Mutating an antibody Fv against an Enterococcus DUF1659 domain-containing protein

The target, a DUF1659 domain-containing protein from Enterococcus, whose residues take no prefix: MIQKLSTKLQVQLSVPGVEKLKKITFSNVVDNPEEAEIIKLGEIMTELDQDDTLLDGVIITSQSRVTKN

The starting Fv, with heavy (H:) and light (L:) chains each numbered sequentially: VH: QVQLVQSGAEVKKPGASVKVSCKASGYTFTDYILHWVRQAPGQGLEWMGYISPKRGKASYHQNFKDRVTMTRDTSISTAYMELSRLRSDDTAVYYCARYGPLGDGGSGLDIWGQGTTVTVSS VL: DIVMSQSPSSLSASVGDRVTITCKSSQSISSFFLLQLLRAWYQQKPGKSPKLLIYWASNRVSGVPDRFSGSGSGTDFTLTISSLQPEDFATYYCQQFLKDLTFGQGTKLEIK

Structure prediction before any mutation:
């Protein structure tokens, strides 16, 4: 039996003139978010950030547990 | 330990202005956006706008943008909200509140000032 | 303009009851998953400042009892108190933050 435990997203934003990416972490998000929804989240984060940022990408981390019983 | 402390109650006449202060302590003032929210007696919460202490840039709700000015002084970790041309329906408790970091950091108004009562009467 | 409609506007319940408060956004969007992430719930007791209970639609602030839970999918999001306690008498507000921060009109909860 496979039990989905968690999905985590890390939105990565570039700040013009700054090499280091700004990172925004979302833990405990819904299972299996669609790629289009993840990209829209990243775009909303650029709109809500007080700096003029651009979406660089999003890292998706998923954890699941497998048991016999 | 992390707190926002606001200036004391004000009594004003219609047509006057009021300036409420909000002093931050226990955290890095320039790391968090500060919001201003008011609550008329017996009413709900009404958002007025926010200021970025880092940039000094403010954004106002359209209902207030002609009468409100939000500023800050980073040397004393203090934000200010000034409301001009006061009317009796501006009688309210005025709060400053810190918006937490987006994402897991607490995407919400996580720290509130104690409120400043402003009474506008003839 | 975005309107946040809370229901019920007032509620009276007994200690131990399960209560649910619902908030509905007037915003027409194609992805409700995303908007859940910028939603919060606040508790306000008489004469006190509001207190953040739930952020990110379902995440409980540290120190908030586990009887408080938030959930949401689609157009609606909810605050549930699974076993009502006397200290839970308060007014509850939902909130959504996109361009503007928008509060619901509030739900006054009275406990017998």
């Amino acid at each position: 039996m496979i039990q989905k435990l968690s999905t985590k997203l890390q939105v990565q934003l570039s700040v013009p003139g700054v090499e280091k990416l700004k990172k925004i972490t979302f833990s405990n998000v819904v299972d299996n978010p669609e790629e289009a929804e993840i990209i829209k989240l990243g775009e909303i984060m650029t709109e809500l950030d007080q700096d003029d940022t651009l979406l660089d990408g999003v890292i998706i981390t998923s954890q699941s547990r497998v048991t016999k019983n | 330990q992390v707190q926002l402390v606001q200036s004391g109650a004000e009594v004003k006449k219609p047509g006057a202005s009021v300036k409420v202060s909000c002093k931050a302590s226990g955290y890095t003032f320039t790391d968090y956006i500060l919001h201003w929210v008011r609550q008329a007696p017996g009413q709900g919460l009404e958002w007025m706008g926010y200021i970025s202490p880092k940039r000094g840039k403010a954004s106002y709700h359209q209902n207030f943008k002609d009468r409100v000015t939000m500023t800050r002084d980073t040397s004393i970790s203090t934000a200010y909200m000034e409301l001009s041309r006061l009317r009796s329906d501006d009688t309210a408790v005025y709060y400053c509140a810190r918006y937490g970091p987006l994402g897991d950091g607490g995407s919400g108004l996580d720290i509130w000032g104690q409120g400043t009562t402003v009474t506008v009467s003839s | 303009d975005i309107v946040m409609s809370q229901s019920p506007s007032s509620l009276s319940a007994s200690v131990g009851d399960r209560v649910t408060i619902t908030c509905k956004s007037s915003q027409s969007i194609s992805s409700f998953f995303l908007l859940q992430l910028l939603r919060a719930w606040y508790q306000q007791k008489p004469g006190k400042s509001p207190k953040l209970l739930i952020y990110w639609a379902s995440n409980r602030v540290s120190g908030v009892p586990d009887r408080f839970s938030g959930s949401g999918s689609g157009t609606d999001f909810t605050l549930t108190i699974s076993s009502l306690q006397p200290e839970d008498f308060a007014t509850y507000y939902c909130q959504q933050f996109l361009k503007d921060l928008t509060f619901g009109q509030g739900t006054k909860l009275e406990i017998k």

All structures, and all judgments of how a mutation affects binding, are computed rather than measured.

The first mutant combines H:S52D, H:G103E and L:F33M, and predicted affinity decreases. In the starting Fv, H:Ser52 hydrogen-bonds to Gln50, H:Gly103 grazes the Ile24–Phe26 strand, and L:Phe33 rests against Val29, Val30, Pro33 and Glu37. The mutant cannot be placed reliably on the target, so its contacts offer no explanation. The starting Fv remains the parent sequence.

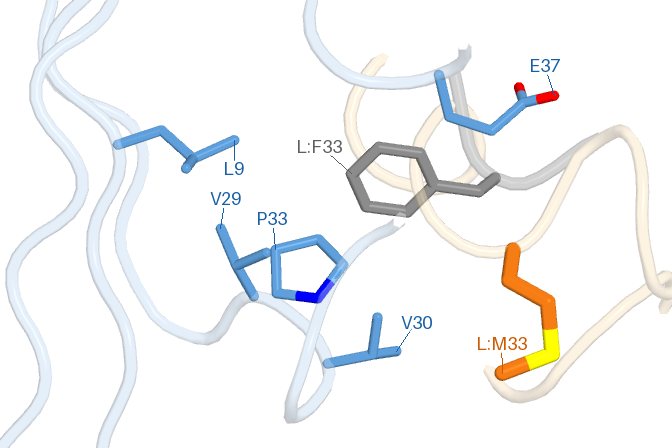
L:F33M near Val29, Val30, Pro33 and Glu37, with the old side chain gray, the new one orange and target residues blue. Here and below, any dashes link polar atoms that lie close in one sampled model; the description keeps to bonds found in a majority of the models.

Pairing L:F33L with L:L38F is predicted to improve binding greatly. L:Leu33 keeps the contacts of the phenylalanine and also reaches Leu9, Ile38 and Leu41. L:Phe38 spans Leu41, Ile44 and Met45, where leucine meets only Ile44. Nearby, the L:Phe32 backbone gains a hydrogen bond to Glu37. The pair probably fits the hydrophobic face of the target helix more closely, though neither mutation can be credited alone. Both enter the parent sequence.

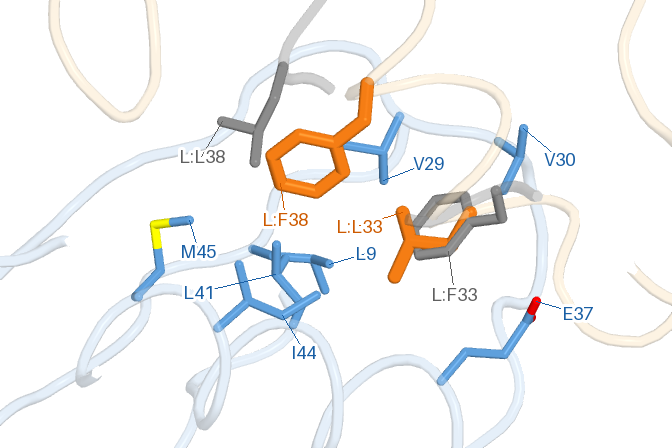
L:F33L and L:L38F among Leu9, Val29, Val30, Leu41, Ile44 and Met45.

With H:L102M, L:L33I and L:F38Y, the predicted effect is strongly negative. In the parent sequence, H:Leu102 lies against Ile24, Met45 and Leu48, extending the nonpolar patch covered by L:Leu33 and L:Phe38. No dependable model of the complex emerges. Changed branching or an added hydroxyl may fit this patch poorly, however conservative the mutations look, and none is kept.

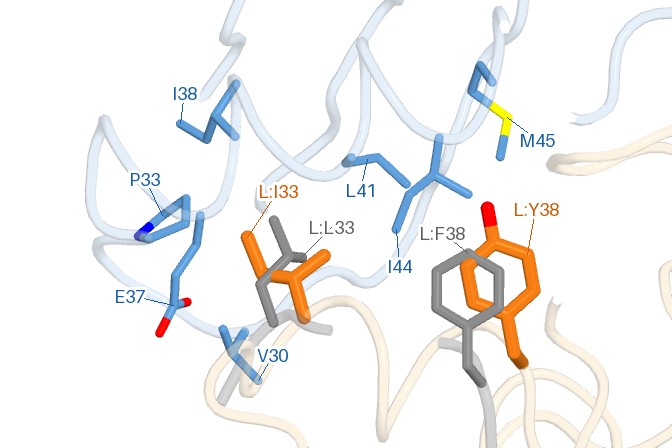
L:L33I and L:F38Y beside Val30, Pro33, Ile38, Leu41, Ile44 and Met45.

The next mutant carries H:R55S, H:D104S and the reversion L:L33F. Predicted affinity decreases sharply, so the parent sequence stands. There, H:Arg55 forms a salt bridge with Asp52 and hydrogen-bonds to the backbone of Glu47 and Asp49, while H:Asp104 bonds to Ser27 and pairs backbone to backbone with Thr25. The mutant's binding mode is uncertain, but serines may be too short to replace these side chains, and the reversion may forfeit the wider contacts of L:Leu33.

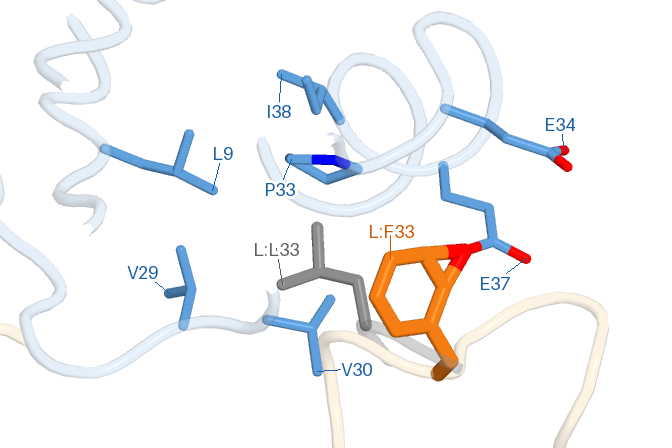
L:L33F with Leu9, Val29, Val30, Pro33, Glu37 and Ile38.

H:R55S together with H:D104G is predicted to impair binding. H:Ser55 only brushes Gln50, giving up the salt bridge and hydrogen bonds of the arginine, and H:Gly104 has no lasting hold on the Thr25–Ser27 strand. Since L:Leu33 is intact here, at least one of these polar anchors appears to matter. Both mutations are dropped.

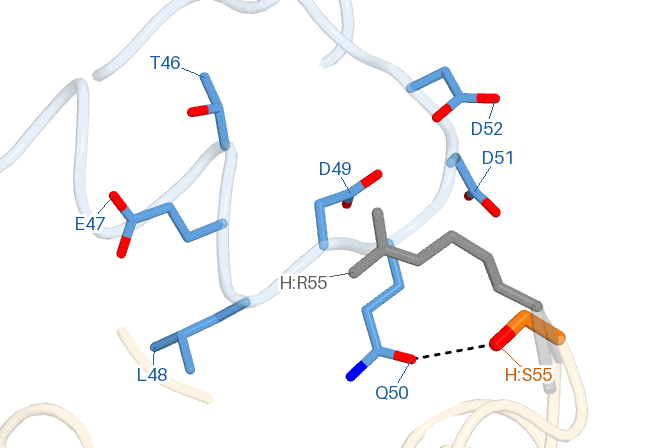
H:R55S beside the target segment from Thr46 to Asp52.

Predicted affinity increases with H:K54N, H:G106I and L:S31Y. H:Asn54 trades the lysine's salt bridge with Asp51 for a hydrogen bond to the Gln50 backbone. L:Tyr31 leans on Glu37, which the serine hardly reaches, and L:Trp56 picks up Val29. Neither H:Gly106 nor H:Ile106 makes steady contact. The new contacts may outweigh the lost charge pair, but each mutation's share is unknown. All three join the parent sequence.

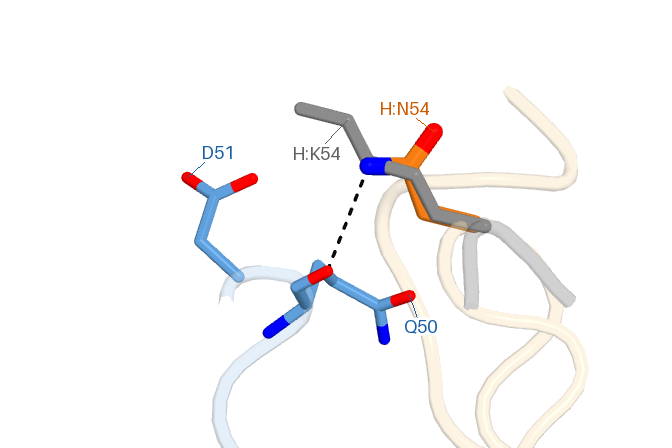
H:K54N next to Gln50 and Asp51.

For L:F32H with L:L34D, the predicted effect is negative and large. L:His32 preserves the backbone hydrogen bond to Glu37 and adds contact with Val30. L:Asp34 forms a salt bridge with Lys40, but loses the leucine's packing against Leu41 and its backbone bond to Glu37. A carboxylate beside the hydrophobic face of the helix plausibly costs more than the salt bridge returns. The parent sequence is unchanged.

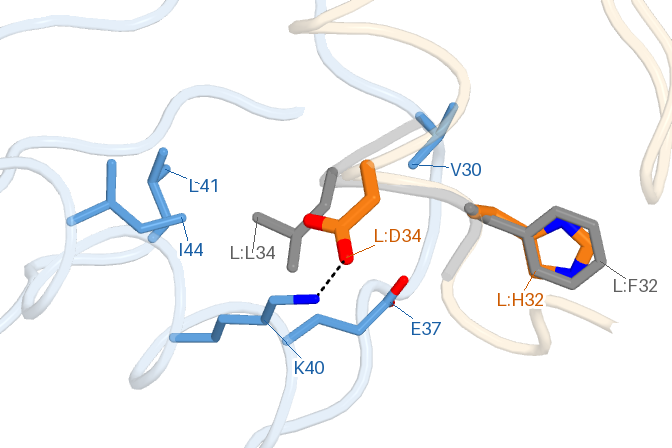
L:L34D and L:F32H with Val30, Glu37, Lys40, Leu41 and Ile44.

Combining H:R55T, H:G103E and L:Y31N is predicted to impair binding severely. H:Thr55 still touches Gln50 but has no salt bridge with Asp52, and H:Ser52 and H:Asn54 lose hydrogen bonds to Gln50. H:Glu103 only skims the strand, much as glycine does, while L:Asn31 stays against Glu37 and bonds to its backbone. A looser hold on the loop around Gln50 is one likely cause, and the mutant is set aside.

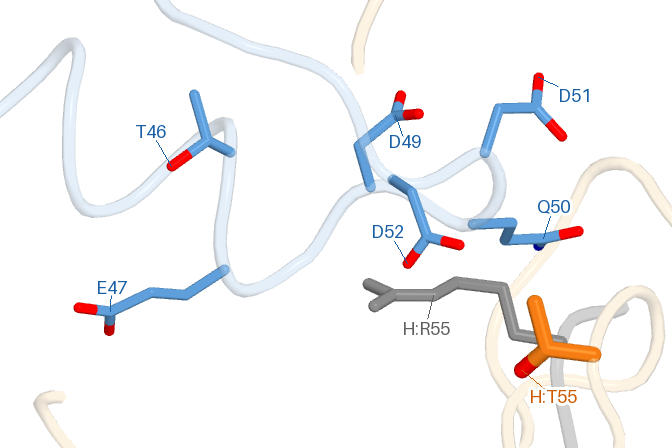
H:R55T near Glu47, Asp49, Gln50, Asp51 and Asp52.

With L:Y31R alone, predicted affinity decreases. Arginine might be expected to pair with Glu37, yet it merely lies against it, as tyrosine does, and L:Trp56 loses Val29. The aromatic ring may offer the better packing surface, although the contacts say little about why. L:Tyr31 stays.

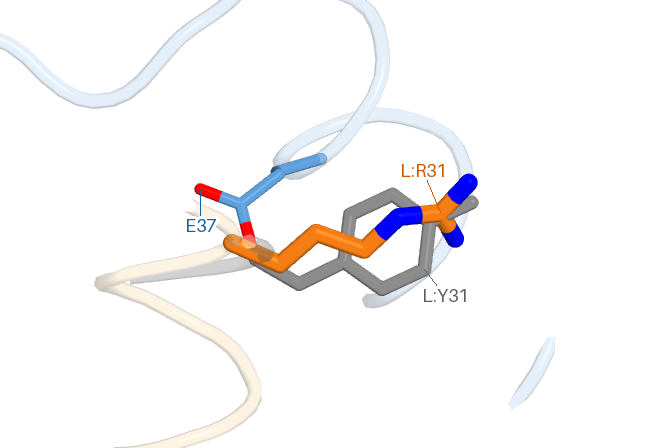
L:Y31R beside Glu37.

The single mutation H:S52K is predicted to improve binding. Where serine hydrogen-bonds to Gln50, the longer lysine bonds to the backbone of Glu47 and Asp49 and lies against Leu48. H:Arg55 gives up its own bond to Asp49 and gains a salt bridge with Asp51. An amino group probably suits this spot because the helix ends here, exposing backbone carbonyls beside an acidic loop. H:Lys52 is carried forward.

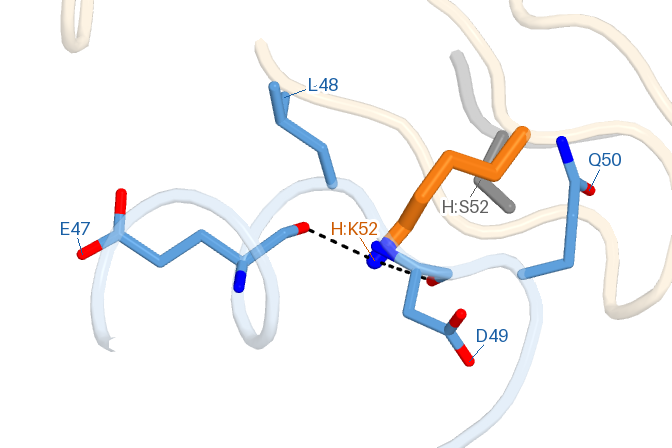
H:S52K with Glu47, Leu48, Asp49 and Gln50.

When H:G103E is paired with L:F38K, predicted affinity decreases steeply. The mutations put charges in place of a glycine close to the Ile24–Phe26 strand and a ring that covers Leu41, Ile44 and Met45. The new complex cannot be modelled with confidence, so the cost of burying charge on these nonpolar surfaces is only a likely explanation. Neither is retained.

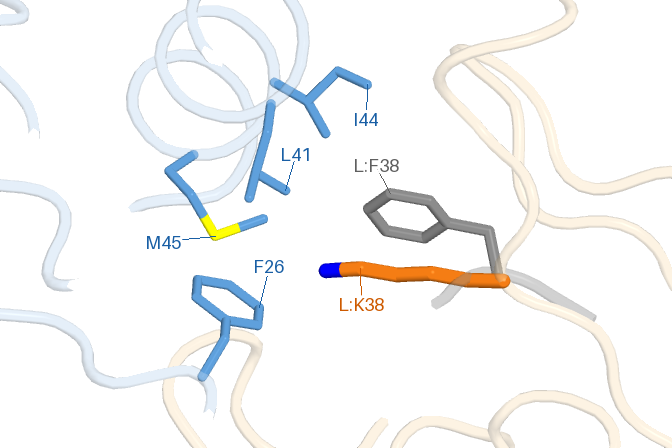
L:F38K, laid onto the pose of the parent sequence, near Phe26, Leu41, Ile44 and Met45.

H:Y32W leaves predicted affinity essentially unchanged. Either ring makes only glancing contact with Gln50, which suggests that extra bulk has little to act on at this edge. L:Phe38 loses contact with Met45 without an evident penalty. The parent sequence keeps H:Tyr32.

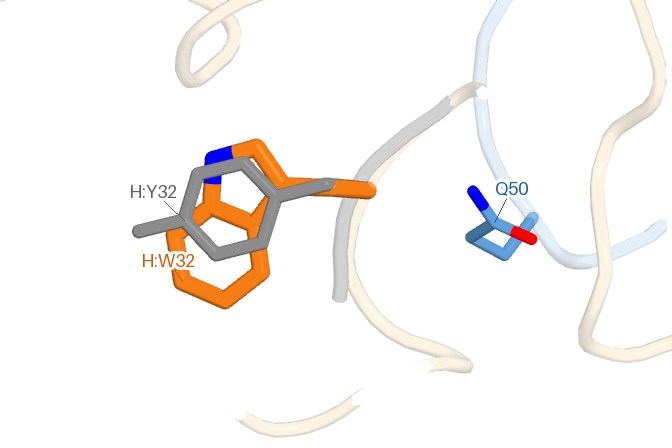
H:Y32W next to Gln50.

H:D104H and L:W56F together have a strongly negative predicted effect. Histidine loses the aspartate's hydrogen bonds to Thr25 and Ser27 and only grazes Ile24 and Thr25. The smaller L:Phe56 scarcely reaches Phe26, against which tryptophan sits. Both mutations thus seem to loosen the same strand, and light-chain contacts with Leu41 and Met45 also thin out. The mutant is discarded.

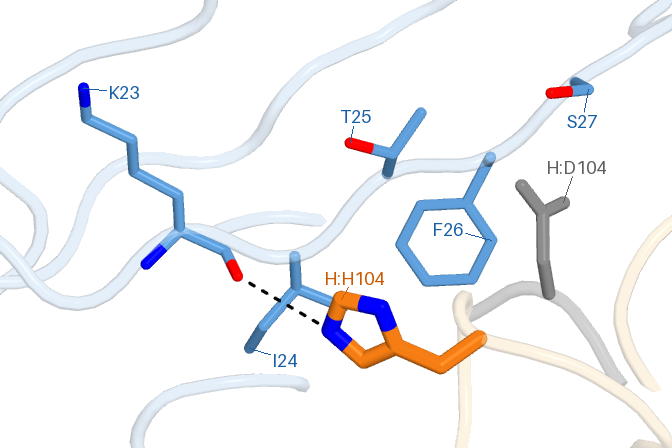
H:D104H along the target segment from Lys23 to Ser27.

A mutant bearing H:Y32F, L:L34H and L:L37A is predicted to impair binding greatly. H:Phe32 remains at the fringe near Gln50. In the parent sequence, L:Leu34 meets Lys40 and Leu41, and L:Leu37 bridges Phe26 and Leu41; neither replacement holds any steady contact. L:Leu33 also loses Leu9, Pro33 and Ile38, suggesting that the leucines of this loop help seat one another. None of these mutations is adopted.

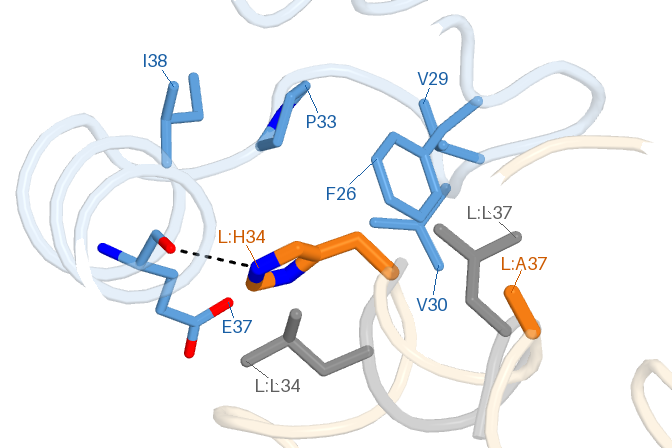
L:L34H and L:L37A near Phe26, Val29, Pro33, Glu37 and Ile38, with the earlier binder laid onto the mutant's pose.

With H:D104L, L:L34Y and L:F97L, predicted affinity decreases by a wide margin. L:Tyr34 keeps Lys40 and Leu41 and adds Ile44, and L:Leu97 touches Leu48 as phenylalanine does. H:Leu104, however, lets go of the strand, while H:Tyr50 and H:Lys52 slip off Leu48. Losing the aspartate's hydrogen bonds is a plausible cause, though it is not tested alone. The parent sequence is retained.

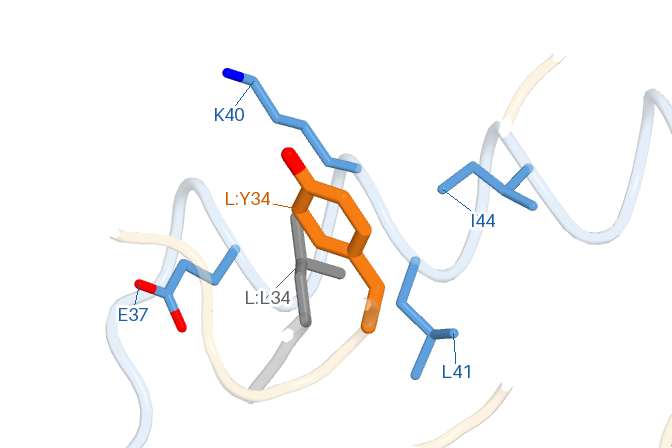
L:L34Y with Glu37, Lys40, Leu41 and Ile44.

The best design overall carries H:S52K, H:K54N, H:G106I, L:S31Y, L:F33L and L:L38F. Its interface is modelled with confidence, and its predicted affinity is far higher than that of the starting Fv.

Its sequence: VH: QVQLVQSGAEVKKPGASVKVSCKASGYTFTDYILHWVRQAPGQGLEWMGYIKPNRGKASYHQNFKDRVTMTRDTSISTAYMELSRLRSDDTAVYYCARYGPLGDGISGLDIWGQGTTVTVSS VL: DIVMSQSPSSLSASVGDRVTITCKSSQSISYFLLLQLFRAWYQQKPGKSPKLLIYWASNRVSGVPDRFSGSGSGTDFTLTISSLQPEDFATYYCQQFLKDLTFGQGTKLEIK

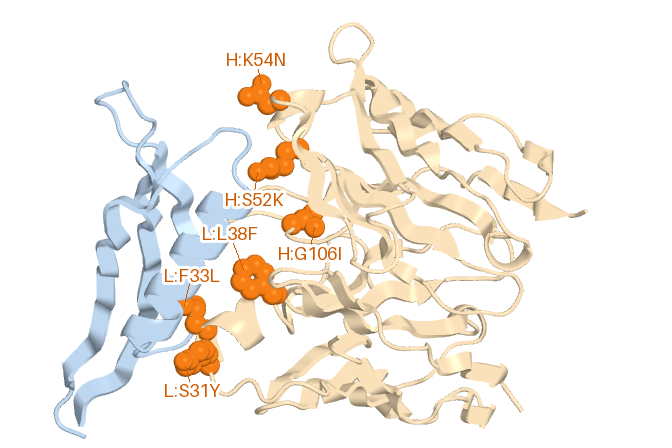
The whole final complex, with the target pale blue, the binder pale orange and side chains that differ from the start as orange spheres.

Against this target, the predictions favor closely fitting nonpolar side chains over the helix face around Leu41, Ile44, Met45 and Leu48. L:Leu33 and L:Phe38 supply these, along with L:Leu34, L:Leu37 and H:Leu102, while the ring of L:Tyr31 covers Glu37. At the helix end and acidic loop, they favor long, positive side chains: H:Lys52 for the backbone of Glu47 and Asp49, and H:Arg55 for Asp51 and Asp52, with neutral H:Asn54 hydrogen-bonding alongside. On the strand, they favor H:Asp104 for hydrogen bonds to Thr25 and Ser27, with L:Trp56 against Phe26.

The predictions argue against charged or polar replacements in the hydrophobic patch, shortening H:Arg55 or L:Leu37, replacing H:Asp104, and exchanging H:Gly103 for glutamate, although all of this evidence comes from combined mutations. An opposite charge nearby is not enough by itself: neither the mutant with L:Arg31 beside Glu37 nor the one with L:Asp34 beside Lys40 is predicted to improve binding.